# Side-chain swaps in a minibinder against an S4 domain protein

The target is an RNA-binding S4 domain-containing protein from Aestuariivirga, possibly just one domain of it. Its site combines strands bearing aliphatic, polar and charged side chains with the neighboring loops.

Target sequence: MDKWLVYARFVKHRSTATELVENGLVRLNSQRITKPAHALKPGDILTLNLPREVRVIRVLGEAEKRGPATQAQQLYEDLAPQPSHASAPENLGA

Starting binder sequence: QNHREEEEEIAKILLDNFEDIARFRKSGAEAARLKKKMQRAYKEFRAGKRSAKWFYKLFYKYLQ

Predicted structure:
């Protein structure tokens, strides 16, 4: 899970992804997940409680590295799109 | 699988997750108050009185 959040460009650094998960800010389907290494599979629904916004996404795929933003957007689908945001910025706290 | 069943699944997940998310952003009392409003909104969506899109917008509005 933690690497996937970096590859999908929800966070920039793996340490930030680890903190997000360990602090209970990631929910998988209807459950809080606190294990950063928790496996993800296609079809899983994540709710991300980010500093500036909440994101609800479906996992579509996996990656082996942090690629360009266009490749990152192929890893997920926004499920309850907000009118104010096209894609989440990577910047936490700003 | 049709869009209606997917919309019902997503809406249920939003409702199930709402209060715990809201508690990071609002007081516990306000989060509990808004959860009651979300539960009522969910019933209206399930009854066909309101669209899924309306329900999603309300979810985000209450978490601002």
């Amino acid at each position: 899970m933690d690497k996937w959040l970096v590859y999908a460009r929800f966070v920039k650094h793996r340490s930030t992804a680890t903190e997000l998960v360990e602090n209970g800010l990631v929910r998988l389907n209807s459950q809080r997940i606190t294990k950063p290494a928790h496996a993800l599979k296609p079809g899983d629904i994540l709710t991300l409680n980010l500093p500036r916004e909440v994101r609800v996404i479906r996992v579509l795929g996996e990656a082996e590295k942090r690629g360009p933003a266009t490749q990152a957007q192929q890893l997920y689908e926004d499920l309850a799109p907000q009118p104010s945001h096209a894609s989440a910025p990577e910047n936490l706290g700003a | 699988q049709n869009h209606r069943e997917e919309e019902e699944e997503i809406a249920k997940i939003l409702l199930d997750n709402f209060e715990d998310i809201a508690r990071f952003r609002k007081s516990g009392a306000e989060a509990a108050r808004l959860k009651k409003k979300m539960q009522r909104a969910y019933k209206e969506f399930r009854a066909g009185k309101r669209s899924a899109k309306w329900f999603y917008k309300l979810f985000y509005k209450y978490l601002q």

The 64-residue binder meets the target through helices 1 and 3. Helix 1 runs past target R58, I45, R27, T47 and N49, while helix 3 lies against target V54, A80 and Q82. Each trial makes one or more swaps in the parent, the best design so far. All structures and binding effects are model predictions, and experiments might show otherwise.

## Trial 1: L14->P/F59->K/Y60->E

The predicted verdict on L14->P/F59->K/Y60->E is greatly reduced binding. In the parent, binder L14 rests on target V56, while binder F59 and Y60 cover target V54. The variant has no reliable bound pose. Proline may disrupt helix 1, and the charges on helix 3 may suit the valine surface poorly, but these effects cannot be separated.

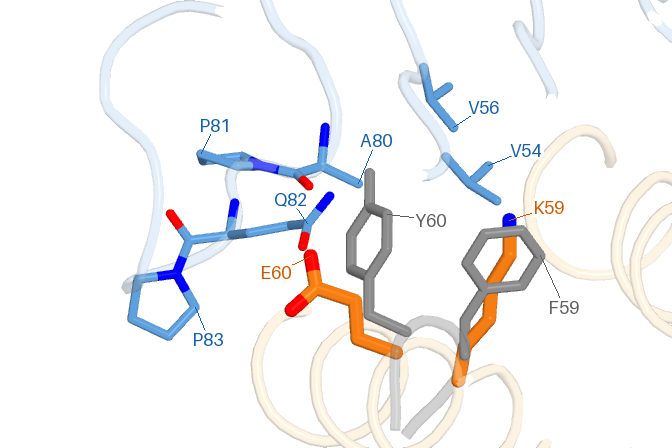
Y60->E/F59->K laid onto the parent's pose near target V54, V56 and A80, with old side chains gray, new ones orange and target residues blue. Each close-up shows one of several predicted models, with close polar atoms joined by dashes; a bond that most other predictions lack is treated as absent in the text.

## Trial 2: L14->M/D20->P/K37->L

Taken as a set, L14->M/D20->P/K37->L appears to favor binding in the model. Binder M14 keeps leucine's contact with target V56. Binder P20 still touches target R27 but gives up aspartate's salt bridge, and position 37, on helix 2, has no lasting target contact either way. Flexible methionine may fit better, though the contacts do not explain the gain. This variant becomes the parent.

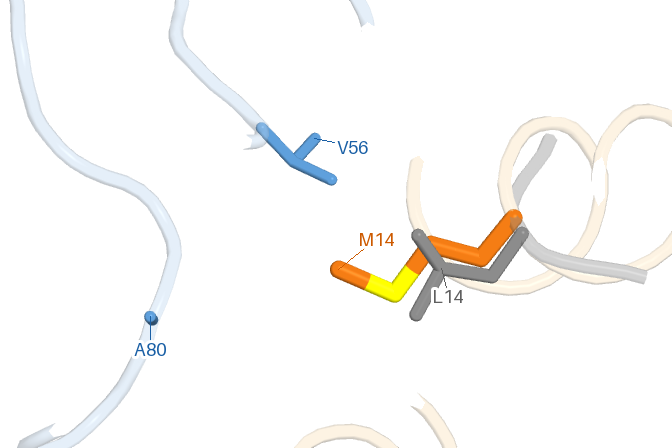
L14->M beside target V56 and A80.

## Trial 3: P20->D/K35->A

Judged against the parent, P20->D/K35->A confers essentially no change in predicted binding. Binder D20 restores the salt bridge to target R27, while position 35 on helix 2 stays out of the interface. The ion pair may barely repay the cost of shedding water. The parent is kept.

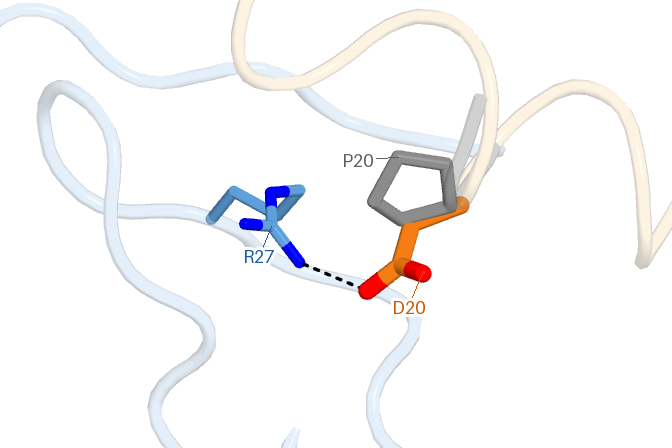
P20->D beside target R27.

## Trial 4: D16->Q/R25->T

The D16->Q/R25->T mutant is expected to bind far less avidly than the parent. On helix 1, D16 hydrogen-bonds to target S30, and R25 bonds to target N49 and the backbone of target L50 while leaning on target V54. The mutant cannot be placed with confidence. Threonine probably lacks the reach for arginine's contacts, although either swap could contribute.

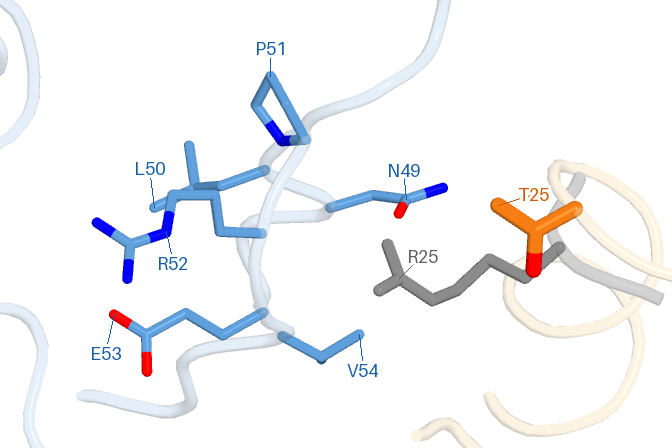
R25->T laid onto the parent's pose near target N49, L50 and V54.

## Trial 5: E9->R/P20->D

The computed verdict on E9->R/P20->D is roughly unchanged binding. On helix 1, E9 only grazes target R58, whereas R9 hydrogen-bonds to the backbone of target G43. Binder D20 again pairs with target R27. Extra polar contacts need not bring a net gain, and neither swap is carried forward.

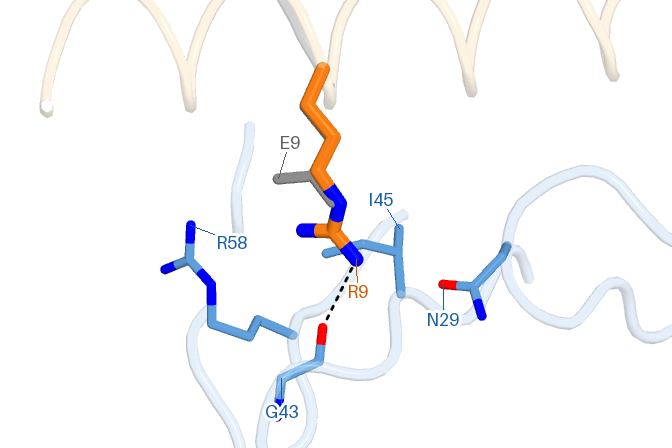
E9->R near target N29, G43, I45 and R58.

## Trial 6: F59->Q

Taken on its own, F59->Q appears to strongly disfavor modelled binding. The phenylalanine on helix 3 lies across target V54 and V56, but glutamine holds no steady contact. Binder R25 also loses its packing against target V54, as does binder Y60 against target V56. A new contact between binder K57 and target P83 fails to compensate, suggesting that the valines need a nonpolar cover.

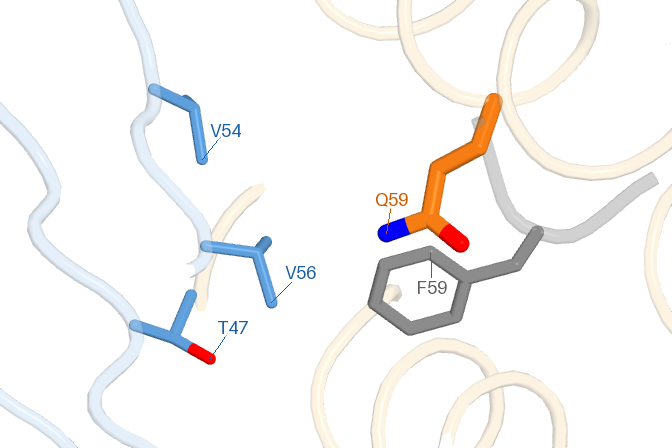
F59->Q beside target T47, V54 and V56.

## Trial 7: Y60->F/L63->P

Judged against the parent, Y60->F/L63->P confers sharply diminished predicted binding. Binder F60 spreads over the target's valines and L79 to P81 loop, but lacks tyrosine's hydrogen bond to the backbone of target V56. Binder P63 scarcely reaches target V54, where leucine sat, and binder R25 loses that contact too. Proline may distort the end of helix 3, though neither swap is isolated.

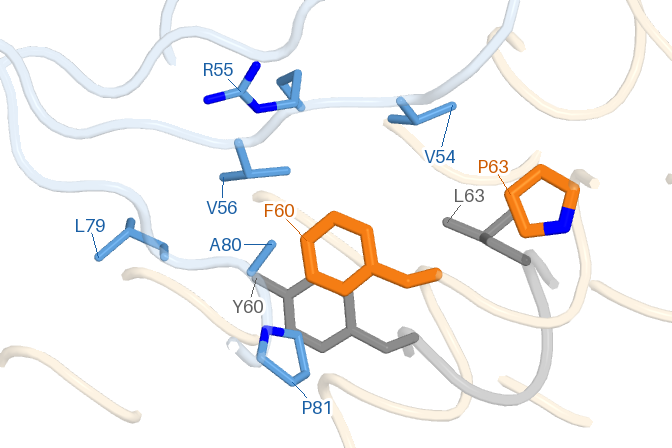
Y60->F/L63->P near target V54, V56, L79, A80 and P81.

## Trial 8: E6->A/F59->Y/Y60->K

The E6->A/F59->Y/Y60->K mutant should, by prediction, bind less avidly than the parent. Alanine removes the salt bridge from binder E6 to target R58. Binder Y59 merely brushes target T47 and V56, and binder K60 trades tyrosine's packing for a salt bridge with target E53 and a hydrogen bond to the backbone of target V54. These polar gains apparently fall short of the combined losses.

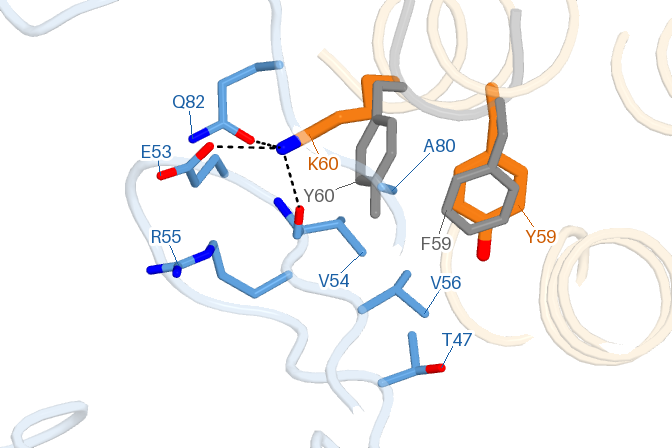
Y60->K/F59->Y near target T47, E53, V54 and V56.

## Trial 9: Y60->L

The verdict on Y60->L is improved predicted binding. Tyrosine touches target V56 and A80 and bonds to the backbone of the former, whereas leucine settles against target V54, A80 and Q82. The gain comes despite losing that bond and the contact of binder F59 with target V54. A compact aliphatic group may fit better between strand and loop. This variant becomes the parent.

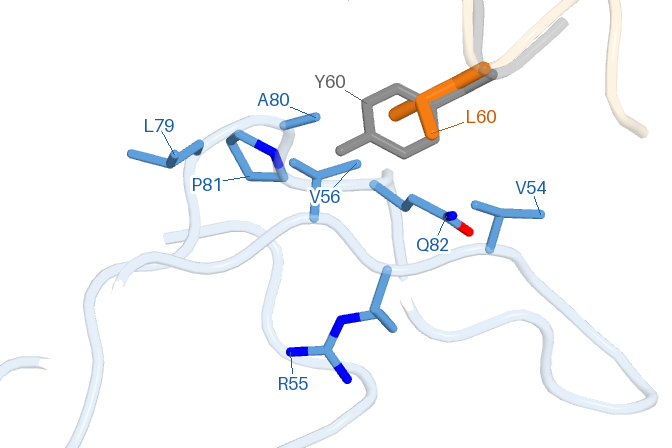
Y60->L among target V54, V56, A80 and Q82.

## Trial 10: I13->F/F59->Y

Taken as a pair, I13->F/F59->Y appears to weigh heavily against computed binding. Binder I13 fits against target N29 and I45, and binder F59 against target V56, but no dependable pose emerges after the swaps. A ring may crowd position 13, and the added hydroxyl at 59 may suit a nonpolar surface poorly, consistent with trial 8.

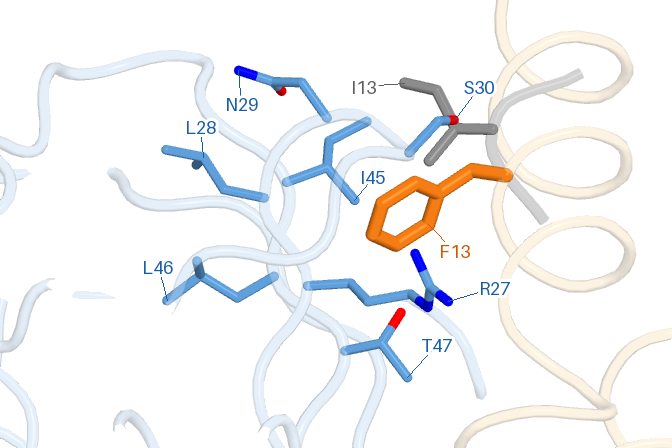
I13->F near target N29, S30 and I45.

## Trial 11: F24->R/Y56->K

Judged against the parent, F24->R/Y56->K confers improved binding in the model. On helix 1, R24 retains phenylalanine's contact with target L25 and adds a hydrogen bond to the backbone of target N23, despite the nearby positive charge of target R32. On helix 3, where tyrosine only skims the loop, K56 lies against target L79 and bonds to its backbone. Binder L60 loses touch with target V54.

Both new side chains can pack with their stems and donate hydrogen bonds with their tips, which may explain the gain, though neither can claim it alone. Both pass into the new parent.

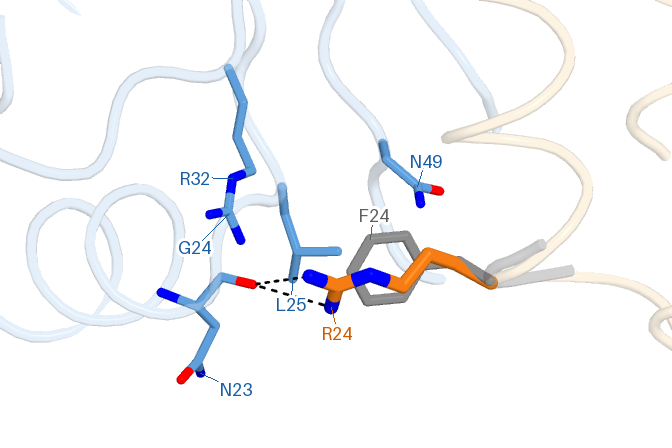
F24->R near target N23, L25 and R32.

## Trial 12: R24->M/R25->L/K56->F

The R24->M/R25->L/K56->F mutant is predicted to bind far less avidly than the parent. The original side chains bond to the target backbone at N23, L50 and L79, respectively. None of the replacements can do so, and no convincing complex forms. Hydrophobic bulk alone seems insufficient across these positions.

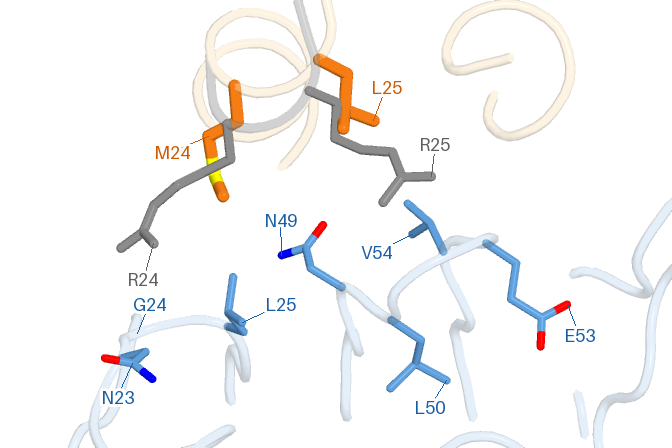
R25->L/R24->M near target N23, L25, N49 and L50.

## Trial 13: R25->A/L60->F

The modelled verdict on R25->A/L60->F is severely reduced binding. Alanine removes the group that bonds to target N49 and L50, while phenylalanine enlarges the side chain facing target A80 and Q82. The resulting pose is uncertain. Loss of binder R25 is a plausible cause shared with trial 4, but the ring may also interfere.

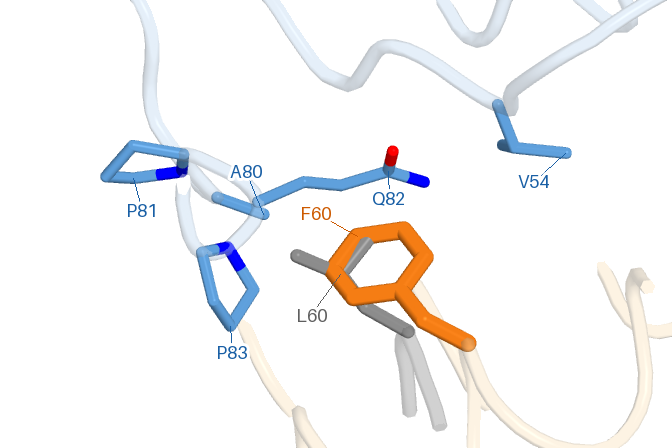
L60->F near target V54, A80 and Q82.

## Trial 14: I13->P

Taken on its own, I13->P is predicted to strongly disfavor binding. The parent's isoleucine sits against target N29 and I45, while the variant finds no trustworthy placement. Proline offers less nonpolar reach and lacks the amide hydrogen used in a helix, so both packing and the shape of helix 1 may suffer.

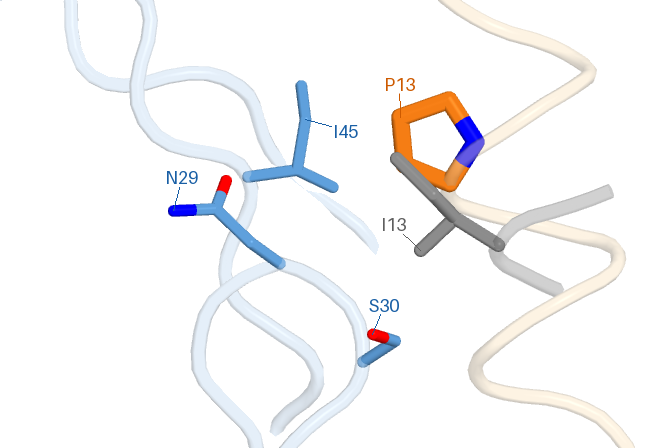
I13->P beside target N29, S30 and I45.

## Trial 15: R25->N

Judged against the parent, R25->N confers greatly diminished computed binding. Asparagine keeps none of arginine's contacts with target N49, L50 and V54. The losses spread: binder M14 leaves target V56, binder I21 leaves target N49, and binder R24 drops its bond to target N23. This swap isolates position 25 and suggests that polarity is not enough: arginine's long, charged side chain seems to help seat helix 1.

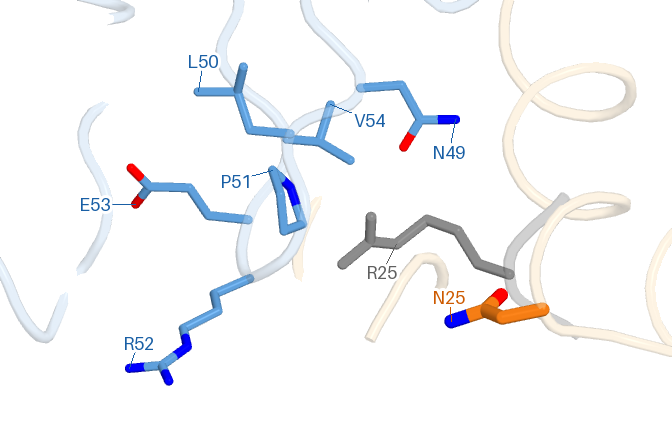
R25->N near target N49, L50 and V54.

## Trial 16: I10->M

The I10->M mutant is expected to bind much less avidly than the parent. On helix 1, I10 rests against target L79, but with methionine the bound arrangement is unresolved. Isoleucine's branched, less flexible shape may matter, although the contacts do not explain so large a loss.

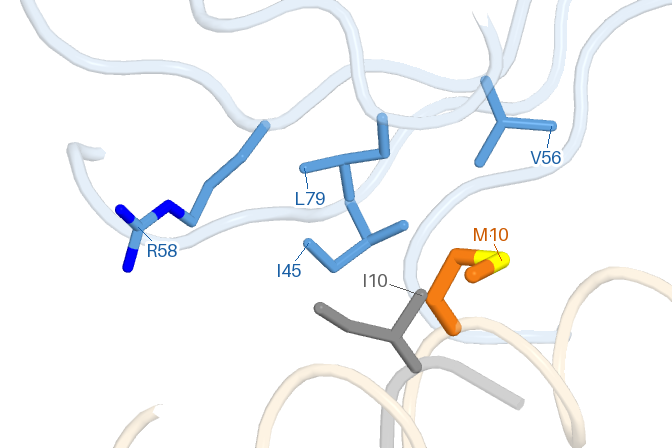
I10->M among target I45, V56, R58 and L79.

## Trial 17: E6->D/M14->L/R25->S

The predicted verdict on E6->D/M14->L/R25->S is much weaker binding. Aspartate shortens the side chain paired with target R58, leucine restores the starting residue opposite target V56, and serine replaces the arginine that reaches target N49 and L50. No reliable pose remains. Given trial 15, losing the arginine could be enough, though the other swaps may add to the loss.

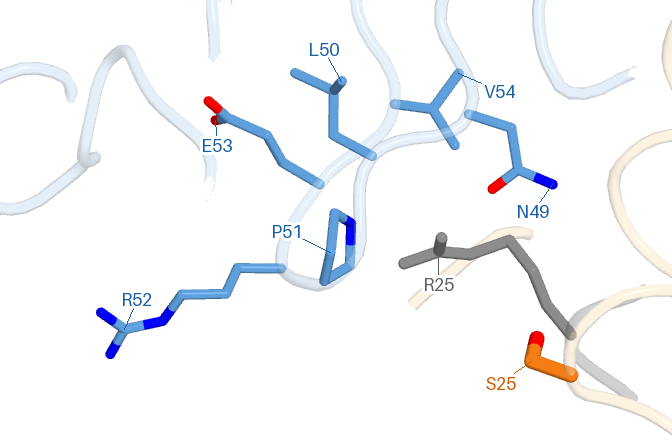
R25->S laid onto the parent's pose near target N49, L50 and V54.

## Trial 18: D16->E/I21->A/R25->L

Taken together, the swaps D16->E/I21->A/R25->L appear highly unfavorable to modelled binding. Glutamate lengthens the partner of target S30, alanine trims the side chain spanning target R27, T47 and N49, and leucine cannot supply arginine's hydrogen bonds. The variant has no well-defined position on the target, perhaps because several supports of helix 1 change at once.

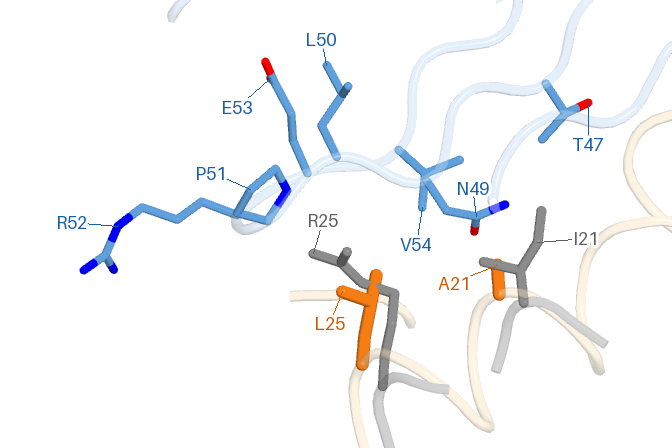
R25->L/I21->A near target T47, N49, L50 and V54.

## Trial 19: I13->N/K56->I

Judged against the parent, I13->N/K56->I confers far weaker predicted binding. Asparagine puts a polar amide where binder I13 meets target N29 and I45, and isoleucine cannot reproduce the bond from binder K56 to the backbone of target L79. The model cannot place the variant securely, and either change could be responsible.

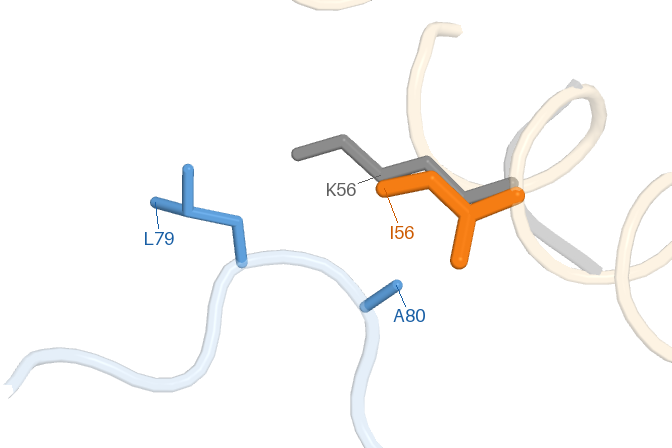
K56->I laid onto the parent's pose beside target L79 and A80.

## The final design and what the target wants

The best design is the parent established in trial 11. It carries L14->M/D20->P/F24->R/K37->L/Y56->K/Y60->L, has a confidently modelled interface, and is predicted to bind far better than the start.

Final binder sequence: QNHREEEEEIAKIMLDNFEPIARRRKSGAEAARLKKLMQRAYKEFRAGKRSAKWFKKLFLKYLQ

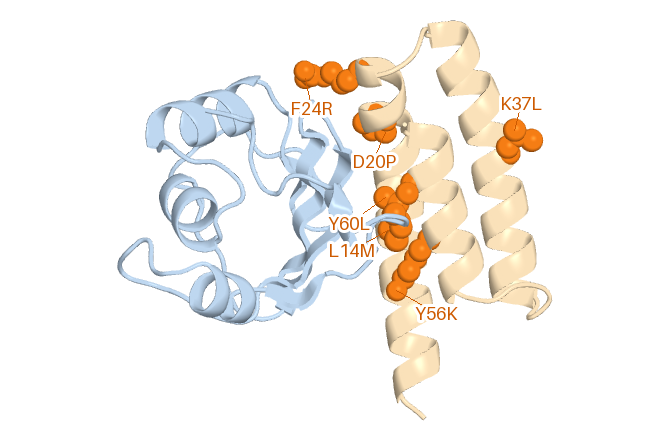
The final complex, with the target pale blue, the binder pale orange and side chains that differ from the start as orange spheres.

The predictions favor a nonpolar center with closely matched shapes: binder I10 against target L79, binder I13 against target N29 and I45, binder F59 over target V56, and binder L60 beside target A80 and Q82. Binder M14 and L63 complete the cover of the target's valines, though neither is tested alone.

Around this center, they favor long hydrogen-bond donors that reach the target backbone. Binder R25 is the clearest case, since every variant lacking it fares far worse, while binder R24 and K56 are supported as a pair. Binder E6, D16, N17 and I21 keep their contacts from start to finish, but their individual worth is untested. Binder position 20 appears to accept either proline or aspartate.

The predictions argue against shortening binder R25, putting polar groups at 59, proline at 13 or methionine at 10, and against expecting an added salt bridge to help by itself.